# Side-chain requirements at a binding site on the thaumatin-like protein ARB_01183

A loop proline, lying beside strands that carry methionine, isoleucine and tyrosine, was the landmark of the site examined on the antigenic thaumatin-like protein ARB_01183. A 72-residue minibinder of three helices was modelled against this surface. The structures and the effect of each sequence change were inferred by computation, not measured.

The target sequence, possibly one domain of the protein, was: MATVTSMFGIFVLVAGMSSEPTNDVPRRQEYLPGVTIFNYLAKDIFAWSVSNTTGPMTVIPHQEQYFESWRTRVDGGGISIKLATEPSQRSVLQFEYTRMDPIIYWDVSYIDLDYDSDYFQHNITVTSNDPSCPVVSCAAGVYQCHDVYLHPDDNYATHGCPVQTHLELSIGSSGS

The starting binder was: MSKKKTEAEEKAEKLAKTLATIAEYYGMTKEEFEEAVKPAIAFAKKKAEKSKSEENKKYWLDVAKELAKLLQ

Computed backbone of the complex, before any changes:
Amino acid sequence: MATVTSMFGIFVLVAGMSSEPTNDVPRRQEYLPGVTIFNYLAKDIFAWSVSNTTGPMTVIPHQEQYFESWRTRVDGGGISIKLATEPSQRSVLQFEYTRMDPIIYWDVSYIDLDYDSDYFQHNITVTSNDPSCPVVSCAAGVYQCHDVYLHPDDNYATHGCPVQTHLELSIGSSGS
Amino acid sequence: MSKKKTEAEEKAEKLAKTLATIAEYYGMTKEEFEEAVKPAIAFAKKKAEKSKSEENKKYWLDVAKELAKLLQ
Repeated sequence: MATVTSMFGIFVLVAGMSSEPTNDVPRRQEYLPGVTIFNYLAKDIFAWSVSNTTGPMTVIPHQEQYFESWRTRVDGGGISIKLATEPSQRSVLQFEYTRMDPIIYWDVSYIDLDYDSDYFQHNITVTSNDPSCPVVSCAAGVYQCHDVYLHPDDNYATHGCPVQTHLELSIGSSGS
Repeated sequence: MSKKKTEAEEKAEKLAKTLATIAEYYGMTKEEFEEAVKPAIAFAKKKAEKSKSEENKKYWLDVAKELAKLLQ
């Protein structure tokens, strides 16, 4: 019976080097398990969090962000957050994840980008609040980024992190 | 003997380290840790099942096999 789920109750204990622990309460949003997507492009990003259904389109304006907690599918499949620079899914950057407690599996995928996609001209990074969680860093102008899926069999691009991790996907980085 | 880990062995090792970090954080018993390993094996088997190439399928089955060693 669901022993793993109850052992992973949602609470975060901050154990700092400081001898004054109560005053070092972490910022709440940085501890929410899930992904935040930051839009640093000088244009809107259009997002769909696709599960069993496509779901509604969300607009992420310049310098705005989008957050979702780790969702699940009843069939155990993954969620794909599809990100486009037009209100169409024809050419999408994808942040894909599969929650299978106690690990969140995730990747970034370029597979469904058109060859002339604007995303290739911008930095794409994934960082997190867990130093052991892998980082993705794709520099602007680098088409052969080894941190992401370019082809379906790029197995090295699938990562696993503790399910309590908060990931941050930055598109265009704050200095671009 | 073997100088180089395969890509599947490296992936399994990273996942095992993640599981160990989680186990330490929650103070897991050995039995609780072993129960936490089983979903990771299932994930790898599901990835293999969905694979369209024999090479990709073998990779994920090898990941599952390496993770299963933690259930000794």

Each design introduced one substitution into the running best, initially the starting binder, and was compared with it.

## The Pro102 loop and neighbouring strands

The first design changed Ala36 to Gly in binder helix 2, where the alanine had packed against target Pro102. If this substitution was applied, predicted binding went down sharply. Glycine only grazed the proline, and a new hydrogen bond from binder Lys47 to target Tyr149 did not compensate. The methyl group probably filled a small space against the proline ring, and glycine may also have loosened the helix.

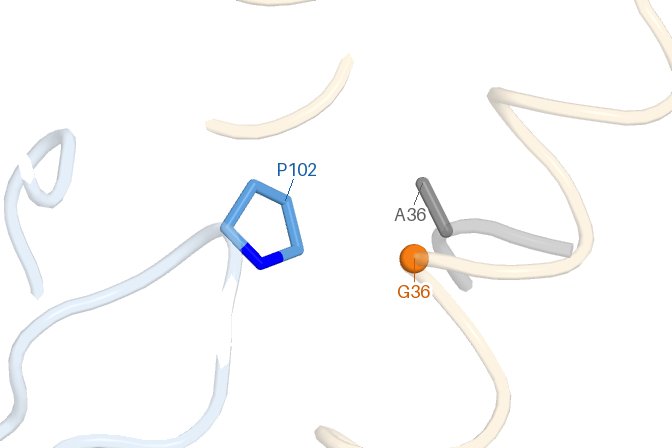
Ala36 to Gly beside target Pro102, with the old side chain in gray, the new one in orange and target residues in blue. The close-ups each come from a single predicted structure, whose polar contacts are dashed; the text counts only contacts that most of the models share.

Further along helix 2, Phe43 to His replaced a ring that lay across target Thr98, Met100, Tyr105 and Thr158. Here the substitution greatly lowered predicted binding. Histidine still met Met100 and Tyr105 but lost the threonines, while binder Asn56 gained a hydrogen bond to target Asp153. The smaller, more polar ring appeared to cover this largely nonpolar patch poorly.

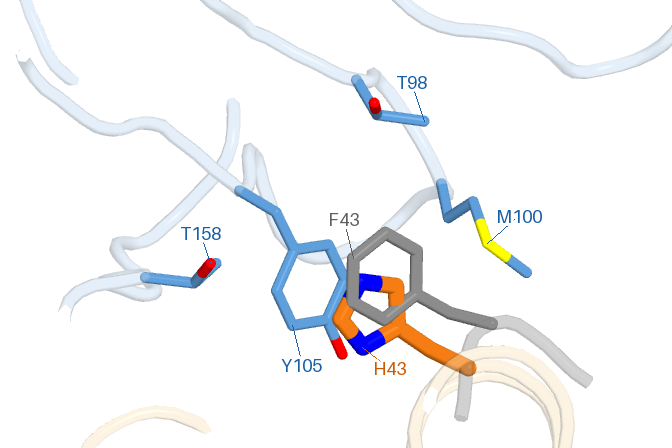
Phe43 to His with target Thr98, Met100, Tyr105 and Thr158.

In binder helix 1, Ile22 to Tyr altered a residue resting on target Pro102 and Pro162. For this variant, predicted affinity fell far below that of the running best. Tyrosine kept Pro102 but exchanged Pro162 for Gln164, suggesting that its long ring could not settle against both prolines as the compact isoleucine had.

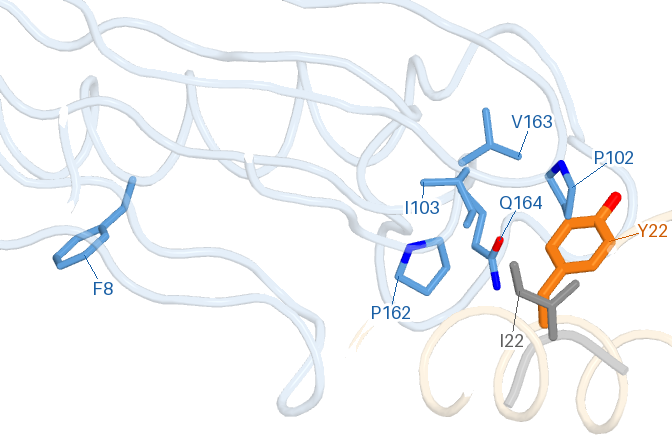
Ile22 to Tyr among target Phe8, Pro102, Ile103, Pro162, Val163 and Gln164.

## Around Asn155 and Thr158

Lys11 to Arg, also in helix 1, replaced a lysine that donated a hydrogen bond to the backbone of target Thr158. The substitution was a large loss for predicted binding. Arginine nevertheless bonded to the backbone of target Asn155, Tyr156 and Thr158 and packed against the latter two, and binder Pro39 came to rest on target Met100. These contacts did not explain the loss, and showed that a busier interface need not be predicted to bind better.

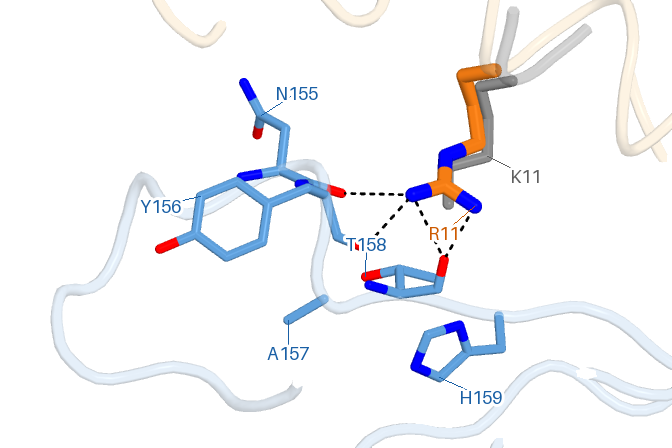
Lys11 to Arg alongside target Asn155, Tyr156, Ala157, Thr158 and His159.

In binder helix 3, Trp60 to Phe changed a residue that both hydrogen-bonded to target Asn155 and packed against Asn155 and Thr158. With phenylalanine in place, predicted binding dropped steeply. The binder could no longer be positioned reliably, so no new contacts could be assigned. Phenylalanine lacks both the breadth of the indole and its NH donor, and either might have mattered.

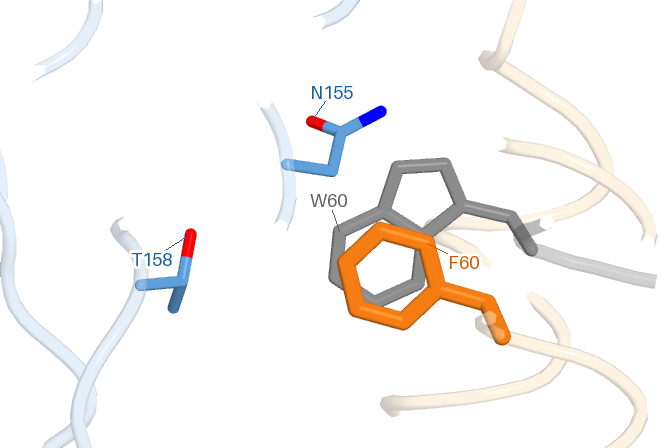
Trp60 to Phe near target Asn155 and Thr158.

Phe43 to Leu returned to the binder ring spanning target Thr98, Met100, Tyr105 and Thr158. Here the change lowered predicted binding severely, and the placement of the binder was again uncertain. Taken with the histidine variant, this suggested that neither hydrophobicity nor a ring sufficed alone, and that the patch suited a broad, flat, nonpolar face. The starting binder remained the running best.

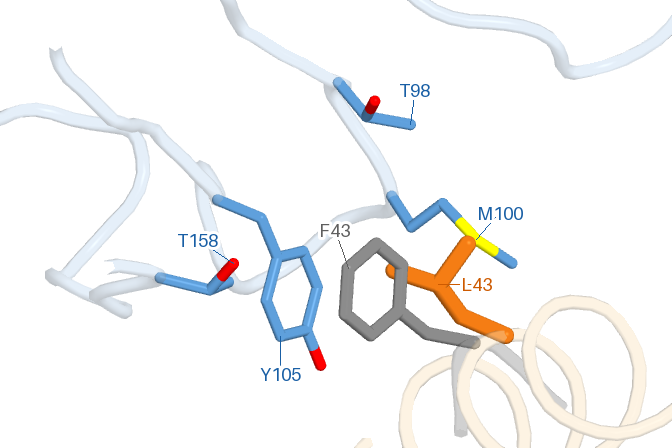
Phe43 to Leu, laid onto the earlier design's pose, with target Thr98, Met100, Tyr105 and Thr158.

## The flanks of the central patch

Pro39 to Ser replaced a residue in binder helix 2 that only brushed target Met100 and Asp101. For this variant, predicted affinity rose, and it became the running best. Serine formed a hydrogen bond to the backbone of Asp101. A short hydroxyl side chain is well suited to an exposed peptide group in a loop, and removing a proline may also have regularized the helix. The design could not separate these effects.

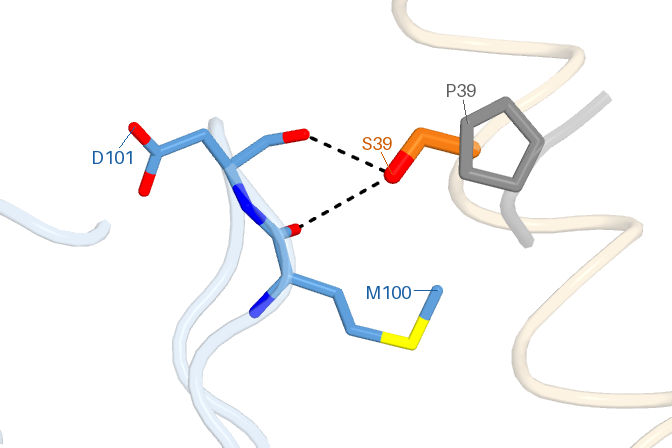
Pro39 to Ser beside target Met100 and Asp101.

On the Ser39 background, Ile22 to Leu exchanged the binder residue lying on target Pro102 and Pro162 for its isomer. This was a loss for predicted binding, though a less severe one than tyrosine had caused. Leucine touched the same prolines, so the difference probably lay in shape: isoleucine branches at the beta carbon, close to the helix, whereas leucine carries its bulk further out.

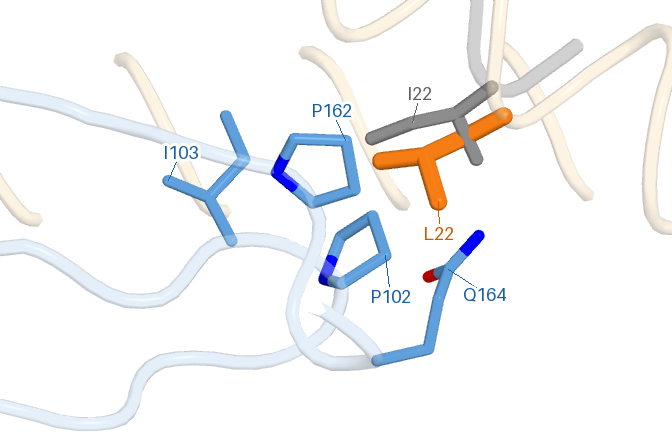
Ile22 to Leu with target Pro102, Ile103, Pro162 and Gln164.

Tyr59 to Glu, in binder helix 3, removed a ring that packed on target Asn155. When it was applied, predicted binding went down markedly. The glutamate sat close to target Asp153 and no longer packed on the asparagine. Repulsion between the carboxylates, together with the lost aromatic contact, was the likely cause.

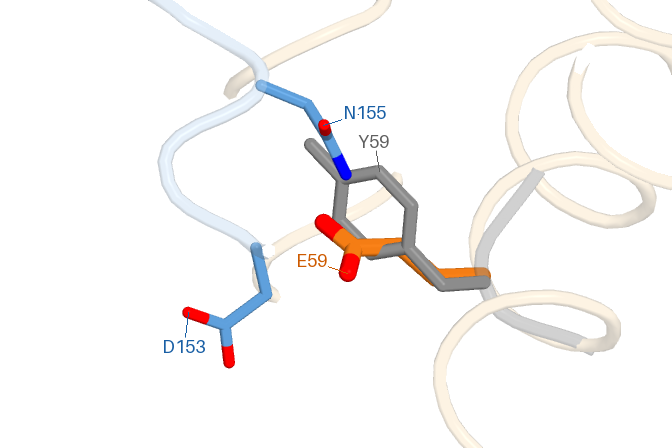
Tyr59 to Glu near target Asp153 and Asn155, with the old binder laid onto the new pose.

Leu15 to Ile altered a residue of binder helix 1 that lay against target Tyr105. Here the substitution raised predicted binding, and it was carried forward with Ser39. Isoleucine retained the Tyr105 contact, and a hydrogen bond from binder Lys46 to the backbone of target Asp75, also seen in the starting complex, reappeared. A subtle reseating of the binder may have been responsible, although the local contacts gave no clear reason.

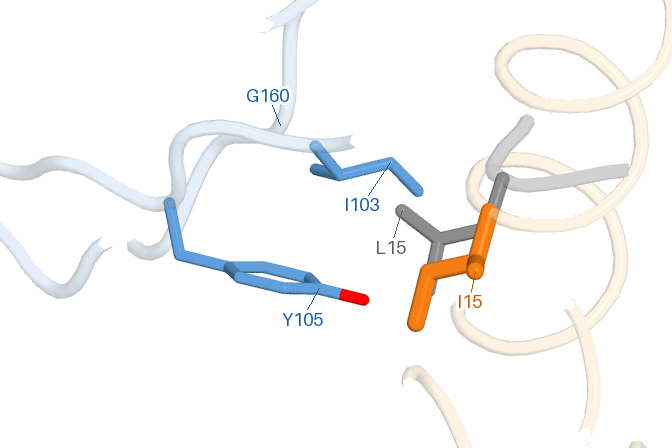
Leu15 to Ile with target Ile103, Tyr105 and Gly160.

Tyr26 to Arg changed the far end of binder helix 1. The tyrosine had touched target Met7 and Phe8 in the starting complex but lay on Gln164 in the running best. For the arginine variant, predicted affinity stayed about level, and the substitution was not kept. Arginine found no lasting partner on the target, implying that this shifting, peripheral contact had contributed little.

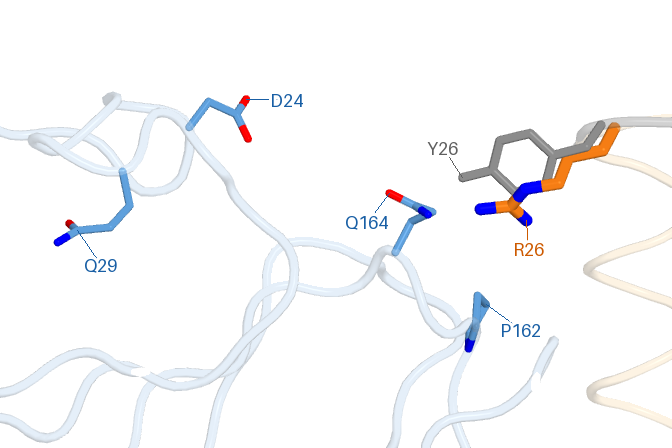
Tyr26 to Arg near target Asp24, Gln29, Pro162 and Gln164.

## Helix contacts from Asn155 to the strand face

Trp60 to Asn placed a small polar residue where the binder's indole had bonded to target Asn155 and packed on Asn155 and Thr158. It was a heavy loss for predicted binding. The asparagine scarcely reached Asn155, and the binder shifted on the target. Binder Lys47 gained hydrogen bonds to target Tyr149 and Thr158, while binder Lys11 lost one that it had by then formed with the Asn155 backbone. Since phenylalanine had also fared badly, the position seemed to need the size of tryptophan, perhaps together with its donor.

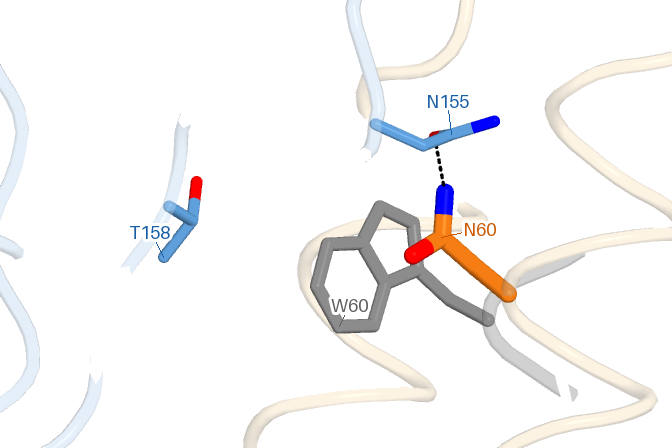
Trp60 to Asn beside target Asn155 and Thr158.

Ile22 to Val shortened the binder side chain resting on target Pro102 and Pro162. With this substitution, predicted binding stayed essentially flat, and isoleucine was retained. Valine reached both prolines, although binder Leu19 lost its packing on Pro102. The tolerance of valine, set against the losses with leucine and tyrosine, pointed to a preference for a compact, beta-branched residue.

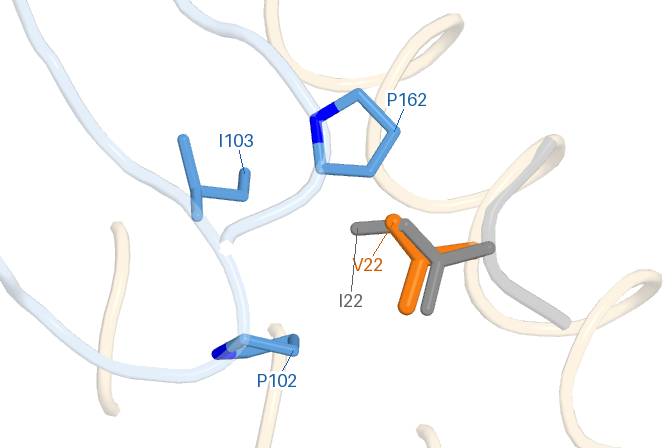
Ile22 to Val with target Pro102, Ile103 and Pro162.

Lys47 to Asn, in binder helix 2, replaced a residue in only marginal contact with target Tyr149 and Thr158. Here the change kept predicted binding roughly steady and was not adopted. Asparagine made no persistent contact, so the lysine was probably dispensable. Consistent with this, its hydrogen bonds in the Gly36 and Asn60 designs had rescued neither.

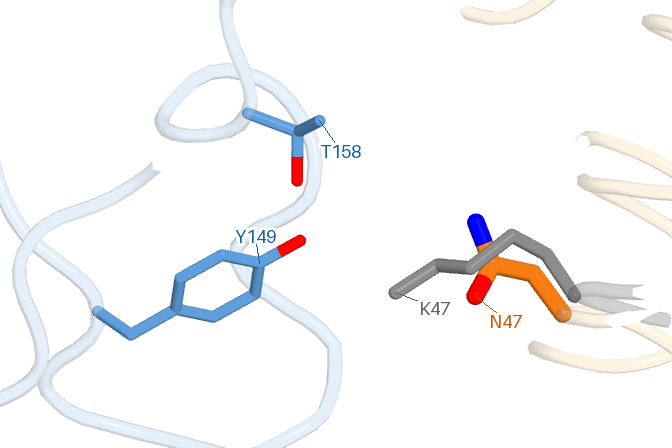
Lys47 to Asn near target Tyr149 and Thr158.

Ala40 to Ser added a hydroxyl to a helix 2 residue of the binder that just touched target Tyr105. For this variant, predicted affinity remained close to that of the running best, which was left unchanged. Serine did form a hydrogen bond to Tyr105, but the benefit may have been offset by the cost of taking polar groups out of water.

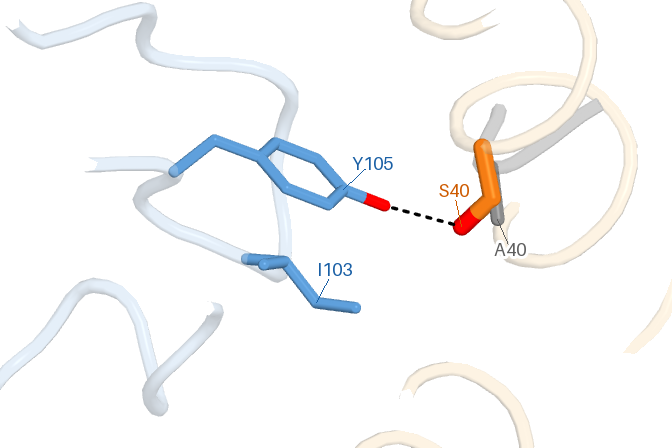
Ala40 to Ser beside target Ile103 and Tyr105.

## The assembled interface

The best design overall combined Pro39 to Ser with Leu15 to Ile. Its interface was modelled with confidence, and it was predicted to bind better than the starting binder.

Its sequence was: MSKKKTEAEEKAEKIAKTLATIAEYYGMTKEEFEEAVKSAIAFAKKKAEKSKSEENKKYWLDVAKELAKLLQ

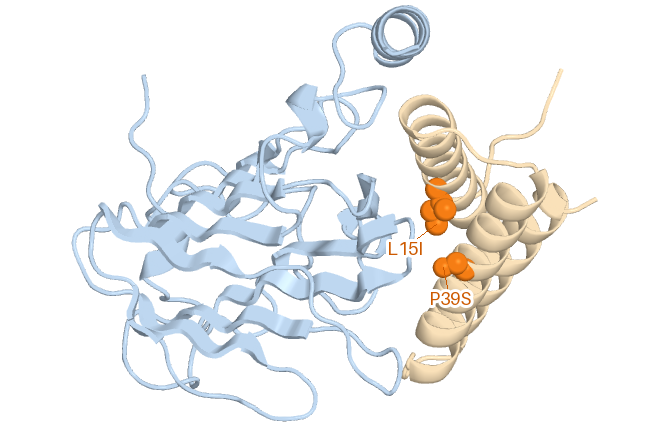
The final complex, with the target in pale blue, the binder in pale orange and the side chains that differ from the start as orange spheres.

The predictions favored a binder that fitted the target's nonpolar surface closely. This meant a broad aromatic residue, Phe43, over target Thr98, Met100, Tyr105 and Thr158, a beta-branched Ile or Val at position 22 against target Pro102 and Pro162, and the methyl group of Ala36 on Pro102. Isoleucine was preferred to leucine at position 15, against target Tyr105. Binder Thr18 and Leu19 also packed around target Ile103 but were not varied.

At the polar margins, the predictions favored binder Trp60 and Tyr59 around target Asn155, Ser39 at the backbone of target Asp101, and lysine over arginine at position 11, by the backbone of target Thr158. Binder positions 26, 40 and 47 tolerated the substitutions tried. The changes to avoid were glycine at 36, leucine or tyrosine at 22, smaller side chains at 43 or 60, and a negative charge at 59, next to target Asp153.